The starting design is a 93-residue minibinder modelled against a bacterial peptidoglycan-associated protein.

Target: MPEASTSAEISESAETEKTGRTASEERERLLREEALKEVQVFETRNIHFEFDRYDLGAEARTILDELGTWLLENRDFGVVIEGHCDERGTDEYNLALGERRAKAARDYLVAMGVGAGRVGTISYGEERPLDPGNNEEAWAKNRRAEFVIKGR

Starting design: QRDRKNRPDIDVVVGRDEDDDDDYIYFHVRIRRPDGKAAMLRHDLGDPEEAEEVREAAEEFMREHGADEEQIKEAKKQMRELAKAHGFEIPDD

Predicted complex (target, then binder):
């Protein structure tokens, strides 16, 4: 039995020496790698809003609960919330509405305990449609907030 | 001279929410690019330890949207002066 333990320990030490990392450093690297995979998931899950509104629906709250929990577990990361509108209204109105949508999501995360300095917002107003069509199906896609995860 | 006409227009404003709570301020950094596209960053400042993060976020936002280093330096100076006027500190550099 000592032979198997000694063999594993020697192999682990040699592997650490080859990479230049301790076992603790390697575990931290693996945890960061897993967190980065989860970033892709959150960056593809937009939240959506009804026409001319910025309140959070049930689905949006579910997404924000998951994102906020993840941010609390991964304190080296922050998020920028990007607010968007459909094209109806003036540019200035929609710039402000996009900001309110992003702020609503930000306030939700801060209320969960995510530090305010880890959550920024950007409003693009109507300037970045996902679907440039002039119909309700396109507009519903465009009334959204997106998440851009930032690593530290 | 000509480079200045191809620069984005940057506007920095400070405010407080309409709530009675005065524990923080927020910044709006608004950028309008020569092609007519606009974006606006909002970032809060309430905890002194957050000042560096506010500065870094604003710098990254402005750079990503076409601001040159002189514009960024001037905007950061404005943010610092506006913060100070409202009782908050954003350190130099």
């Amino acid at each position: 039995m000592p032979e198997a333990s000694t063999s594993a320990e020697i192999s682990e030490s040699a592997e650490t020496e080859k990479t230049g990392r301790t076992a603790s450093e390697e575990r931290e690297r693996l945890l960061r790698e897993e967190a980065l995979k989860e970033v892709q998931v959150f960056e593809t899950r937009n939240i959506h809003f009804e026409f001319d509104r910025y309140d959070l629906g049930a689905e949006a709250r579910t997404i924000l609960d998951e994102l906020g929990t993840w941010l609390l577990e991964n304190r080296d990361f922050g998020v920028v919330i990007e607010g968007h509108c459909d094209e109806r209204g003036t540019d200035e109105y929609n710039l402000a509405l996009g900001e309110r949508r992003a702020k609503a999501a930000r306030d939700y995360l801060v209320a969960m305990g995510v530090g305010a300095g880890r959550v920024g917002t950007i409003s693009y107003g109507e300037e970045r449609p996902l679907d440039p069509g002039n119909n309700e199906e396109a507009w519903a896609k465009n009334r959204r907030a997106e998440f851009v995860i930032k690593g530290r | 001279q000509r480079d200045r006409k191809n620069r984005p227009d940057i506007d920095v404003v400070v405010g407080r929410d309409e709530d009675d709570d005065d524990d923080y301020i927020y910044f709006h950094v608004r950028i309008r690019r020569p092609d007519g596209k606009a974006a606006m960053l909002r970032h809060d400042l309430g905890d002194p330890e957050e000042a560096e993060e506010v500065r870094e976020a604003a710098e990254e936002f402005m750079r990503e949207h076409g601001a040159d280093e002189e514009q960024i330096k001037e905007a950061k100076k404005q943010m610092r002066e506006l913060a100070k006027a409202h009782g908050f500190e954003i350190p130099d550099d």

The binder lays its third strand alongside a target strand, with backbone hydrogen bonds from its Met40 and Arg42 to the target's Ser123 and Thr121. Its second helix rests against the target's Gly117 and Ile122. Salt bridges join the binder's Asp17, Arg30, Asp44 and Glu60 to the target's Lys103, Glu92, Arg106 and Lys150, respectively. Nothing here has been measured: all structures and effects on binding are computed predictions.

## Round 1: L41I

L41I, in the binder's third strand, is predicted to be damaging. Leu41 only grazes the target's Thr121 and Ile122, yet with isoleucine the complex cannot be placed reliably. Branching closer to the backbone may fit poorly here, though such light contacts do not settle the cause.

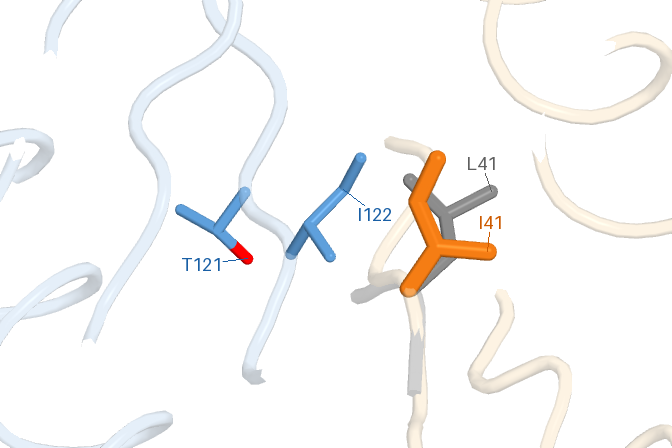
L41I beside the target's Thr121 and Ile122, with the old side chain in gray, the new one in orange and target residues in blue. Each close-up shows one of several predicted models, with close polar atoms joined by dashes; a bond that most other predictions lack is treated as absent in the text.

## Round 2: D44Y and F61I

Together, D44Y in the third strand and F61I in the second helix are predicted to be tolerated. Tyr44 trades a salt bridge with the target's Arg106 for packing against that residue and Ala116, while Ile61 keeps the phenylalanine's contact with the target's Ile122. The binder's Tyr24 and His43 also gain contacts with the target's Ala116 and Gly120. New packing may offset the lost charge pair, but without a net gain the starting design remains the current lead.

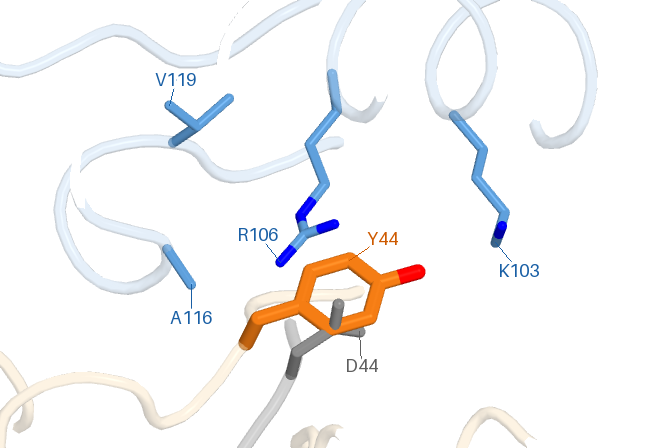
D44Y with the target's Lys103, Arg106, Ala116 and Val119.

## Round 3: F61W

F61W is predicted to be damaging. Phe61 lies against the target's Ile122, and tryptophan leaves the binding arrangement uncertain. Since the smaller isoleucine was accommodated in round 2, the double ring may be too bulky.

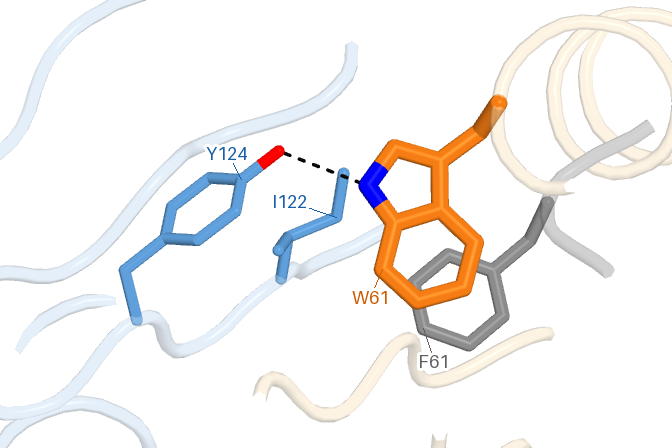
F61W near the target's Ile122 and Tyr124.

## Round 4: L41I and E53Q

Pairing L41I with E53Q, in the second helix, is predicted to be damaging. Glu53 brushes the target's Gly117 and Arg118, and Leu41 is similarly peripheral, but the double mutant has no dependable placement. L41I was harmful alone, so this says little about glutamine at 53.

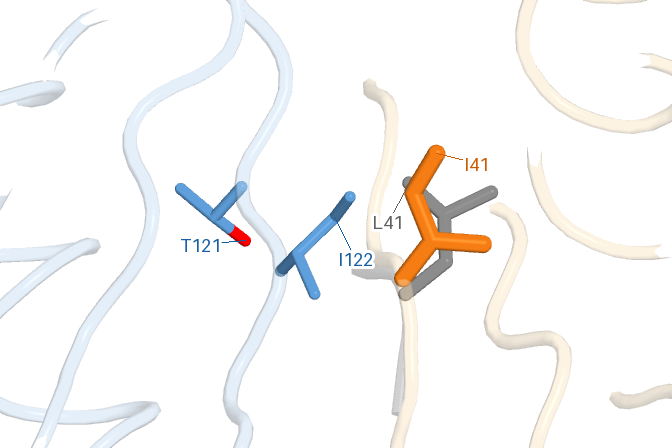
L41I alongside the target's Thr121 and Ile122.

## Round 5: R42L

The third-strand mutation R42L is predicted to be damaging. Arg42 packs against the target's Glu99 and Lys103, despite sharing the lysine's charge, and pairs its backbone with Thr121. Leucine removes the like charge but yields no convincing complex, perhaps because a short, nonpolar side chain suits this charged surface poorly.

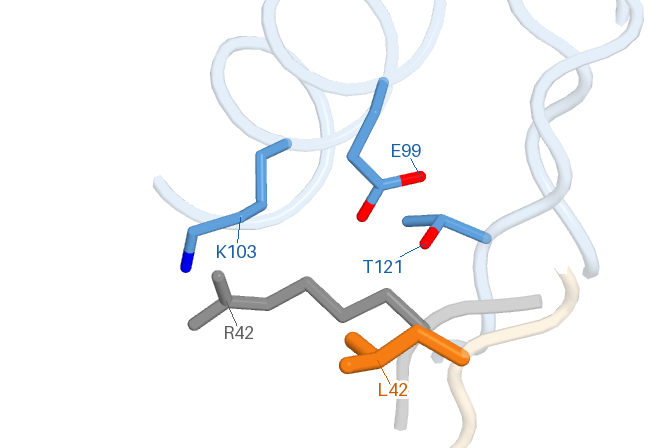
R42L with the target's Glu99, Lys103 and Thr121.

## Round 6: L41H

L41H is predicted to be damaging. A polar ring replaces the leucine near the target's Thr121 and Ile122, and the binder's position becomes unclear. As isoleucine also fared badly, leucine's shape probably matters beyond its hydrophobicity.

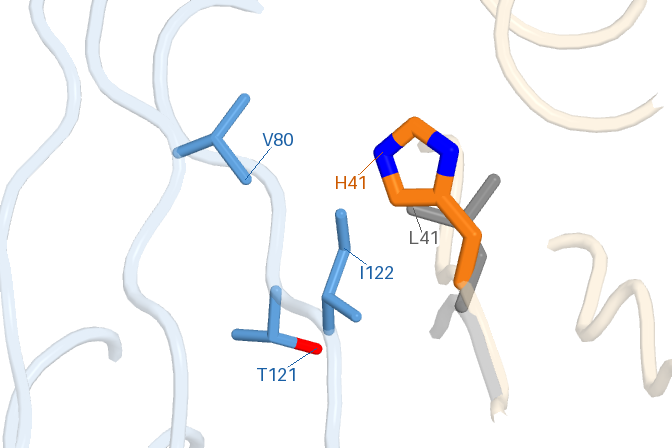
L41H near the target's Val80, Thr121 and Ile122.

## Round 7: D44L

D44L is predicted to be tolerated, and the current lead stands. Leu44 gives up the salt bridge to the target's Arg106 and settles against Ala116 and Gly117. The binder's Tyr26 now hydrogen-bonds to that arginine, and its Tyr24 and His43 gain the same contacts as in round 2. The salt bridge again looks replaceable when other interactions form.

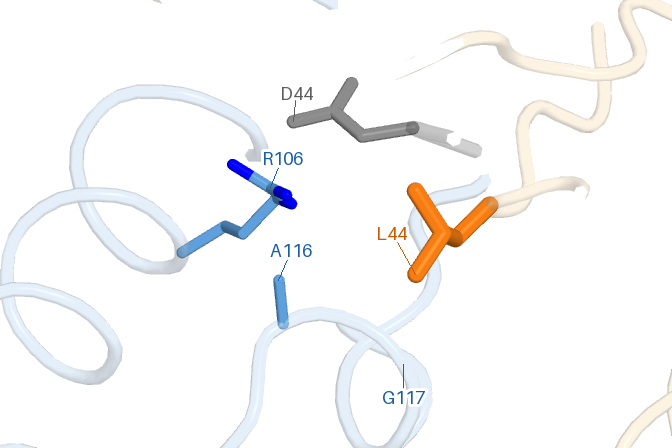
D44L with the target's Arg106, Ala116 and Gly117.

## Round 8: D20Q and E53Y

The combination of D20Q, in a loop, and E53Y is predicted to be advantageous, and both enter the current lead. Asp20 had no lasting target contact, whereas Gln20 lightly reaches the target's Lys103, Arg106 and Asp107. Tyr53 turns a glancing contact into packing against the target's Arg118, Lys150 and Arg152, whose long, positive side chains suit an aromatic ring. That is a plausible source of the gain, but neither mutation is tested alone. The Tyr24 and His43 contacts of rounds 2 and 7 also return.

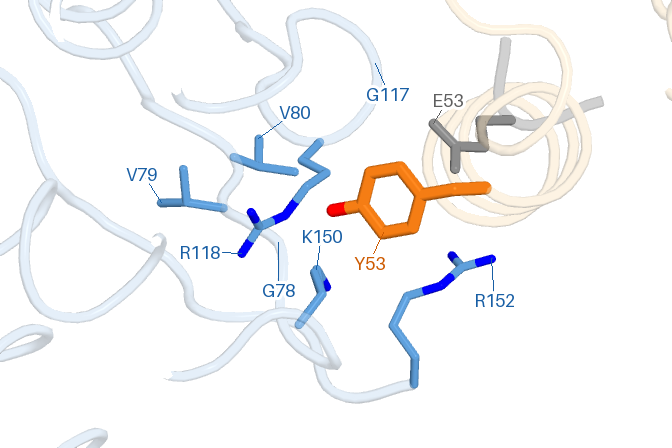
E53Y among the target's Val80, Gly117, Arg118, Lys150 and Arg152.

## Round 9: H43E

H43E, in the third strand, is predicted to be tolerated and is not adopted here. His43 packs against the target's Gly117, Val119 and Gly120, while glutamate only skims Val80 and the two glycines. The binder's Arg42 also loses one hydrogen bond to the target's Thr121 backbone. Histidine's packing appears dispensable.

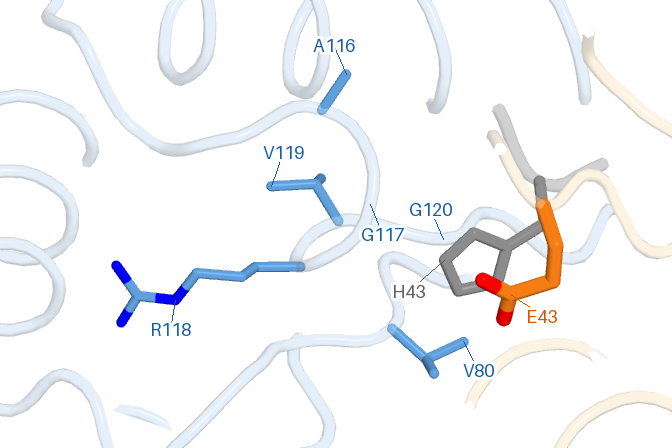
H43E near the target's Val80, Gly117, Val119 and Gly120.

## Round 10: E56K

Reversing a charge in the second helix with E56K is predicted to be tolerated. Glu56 forms a salt bridge with the target's Arg152, and lysine finds no regular partner. That bridge seems to contribute little, and the current lead keeps its glutamate.

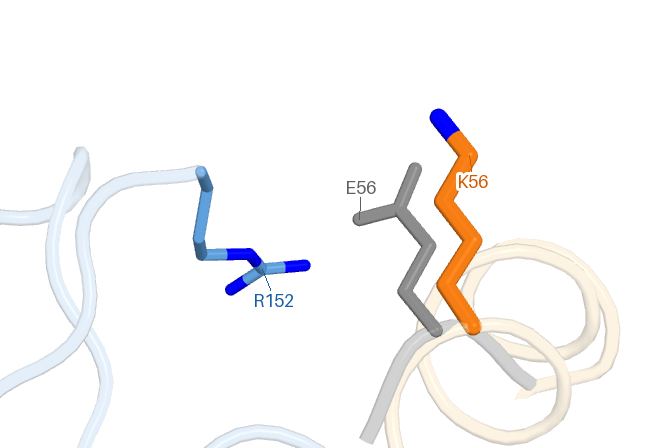
E56K beside the target's Arg152.

## Round 11: A39S and D44F

Made together, the third-strand mutations A39S and D44F are predicted to be damaging. Ala39 sits against the target's Tyr124 and Asp44 pairs with its Arg106, but the mutant cannot be positioned with confidence. Position 44 accepted tyrosine and leucine earlier, which casts suspicion on the polar serine, although either mutation could be responsible.

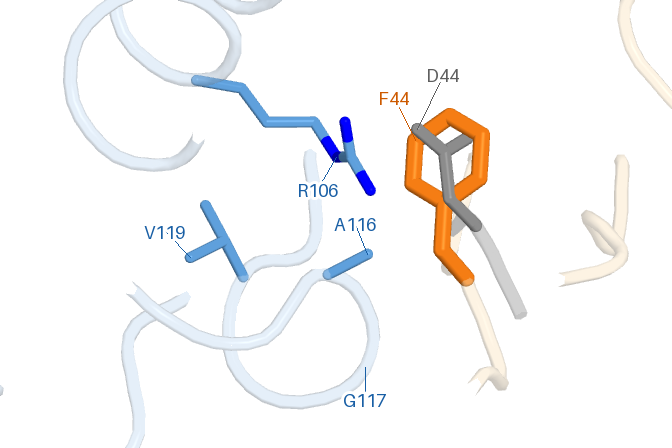
D44F with the target's Arg106, Ala116, Gly117 and Val119.

## Round 12: R42Q

R42Q is predicted to be damaging. Glutamine preserves the hydrogen bonds to the target's Thr121 and removes the like charge near Lys103, but loses the packing against that lysine. With leucine also unfavorable, arginine's reach may be worth more than its repulsion costs.

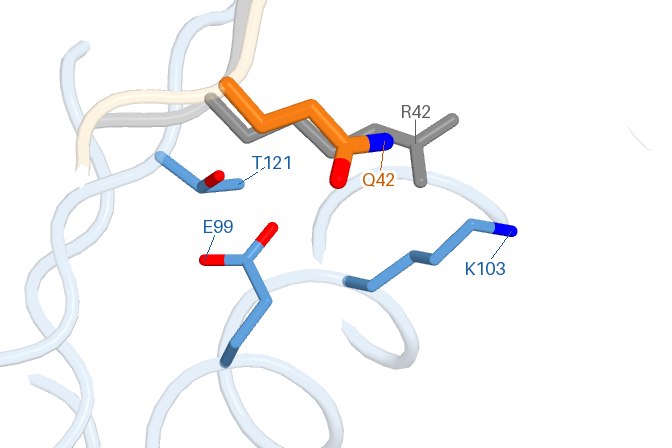
R42Q facing the target's Glu99, Lys103 and Thr121.

## Round 13: E50K

E50K, in the second helix, is predicted to be severely damaging. Glu50 packs against the target's Gly115, Gly117 and Arg118 and hydrogen-bonds to the Gly117 backbone. With lysine, no trustworthy arrangement emerges. A likely reason is that lysine cannot accept that hydrogen bond and brings positive charge toward the arginine.

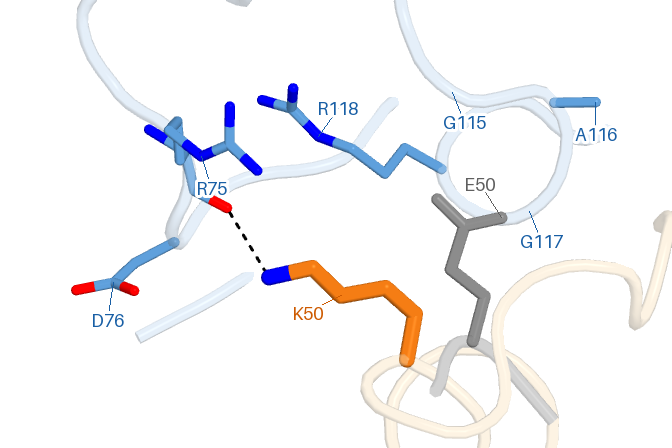
E50K near the target's Gly115, Ala116, Gly117 and Arg118.

## Round 14: E52K

In the same helix, E52K is predicted to be advantageous and joins the current lead. Neither glutamate nor lysine touches the target consistently, and the binder's Arg42 loses one hydrogen bond to the target's Thr121, so contacts do not explain the gain. Lysine might improve the charge balance of this acidic helix.

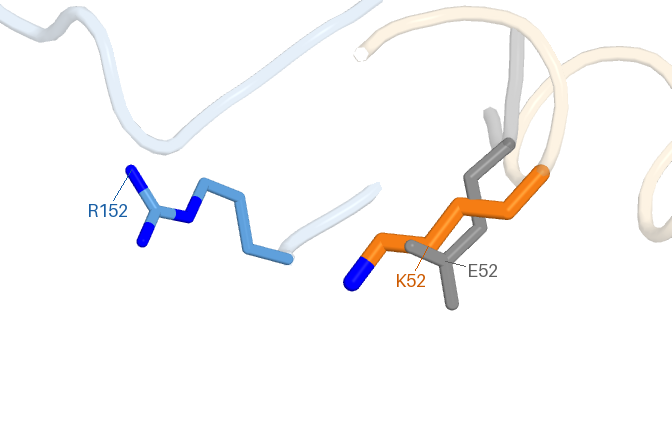
E52K with the target's Arg152.

## Round 15: L41Y

L41Y is predicted to be damaging. In the current lead Leu41 packs against the target's Ile122, and tyrosine does too, so that contact cannot account for the decline. The result again suggests a space best fitted by leucine.

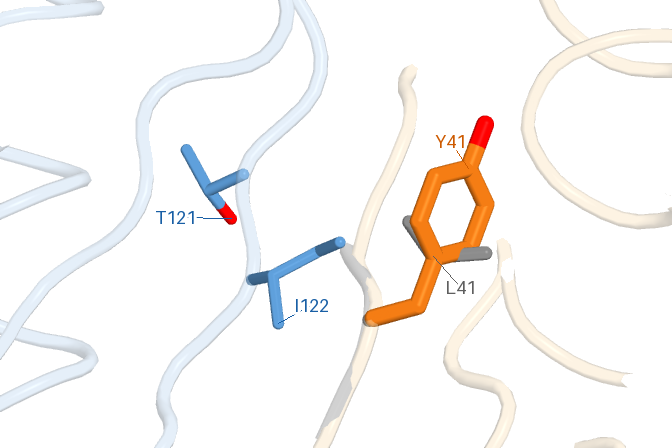
L41Y next to the target's Thr121 and Ile122.

## Round 16: H43E

On the lead carrying Lys52, H43E is predicted to be strongly advantageous and is kept. Histidine's packing against the target's Gly117 and Gly120 dwindles to a light touch. The binder's Glu50 loses its hydrogen bond to Gly117, and its Asp17 approaches the like-charged Asp107 of the target. None of this explains the improvement. Only E52K separates this variant from that of round 9, so the value of Glu43 appears to depend on that background.

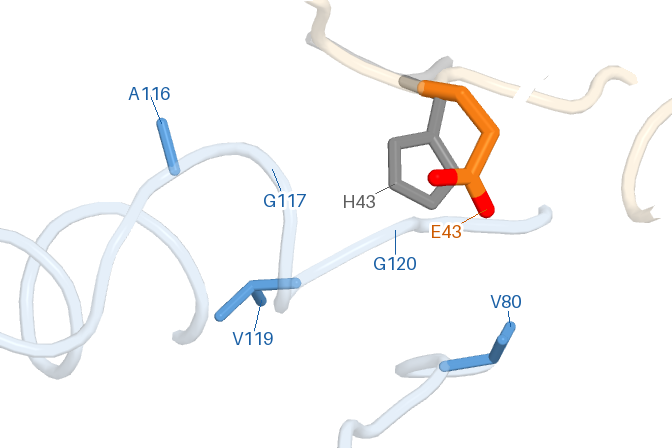
H43E beside the target's Val80, Gly117, Val119 and Gly120.

## What this target asks of a binder

The best design carries D20Q, H43E, E52K and E53Y. It is predicted to be far better than the start, with a confidently modelled interface.

Final design: QRDRKNRPDIDVVVGRDEDQDDDYIYFHVRIRRPDGKAAMLREDLGDPEEAKYVREAAEEFMREHGADEEQIKEAKKQMRELAKAHGFEIPDD

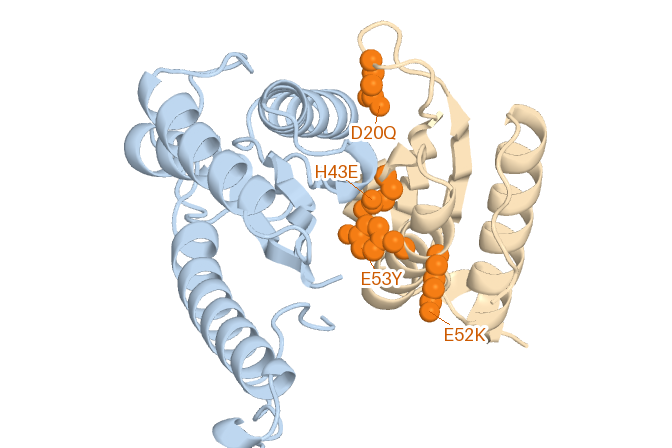
The final complex, with the target in pale blue, the binder in pale orange and side chains that differ from the start as orange spheres.

The predictions favor a binder strand paired, through Met40 and Arg42, with the target's Ser123 and Thr121. Around it they favor hydrophobic side chains of fitting size: Leu41 and Phe61 against the target's Ile122, and Ala39 against its Tyr124. Position 42 does best with a long arginine, and position 50 with glutamate against the target's Gly117.

The target's basic residues are met by a mixture of chemistries. The binder's Asp17, Asp44 and Glu60 form salt bridges with Lys103, Arg106 and Lys150, its Gln20 hydrogen-bonds to Arg106, and its Tyr53 packs against Arg152. Positions 44 and 56 can give up their charge pairs at little predicted cost, and Glu43 is favored alongside Lys52.

The predictions argue against replacing Leu41 with isoleucine, histidine or tyrosine, shortening Arg42, enlarging Phe61 to tryptophan, combining Ser39 with Phe44 and, above all, placing lysine at position 50.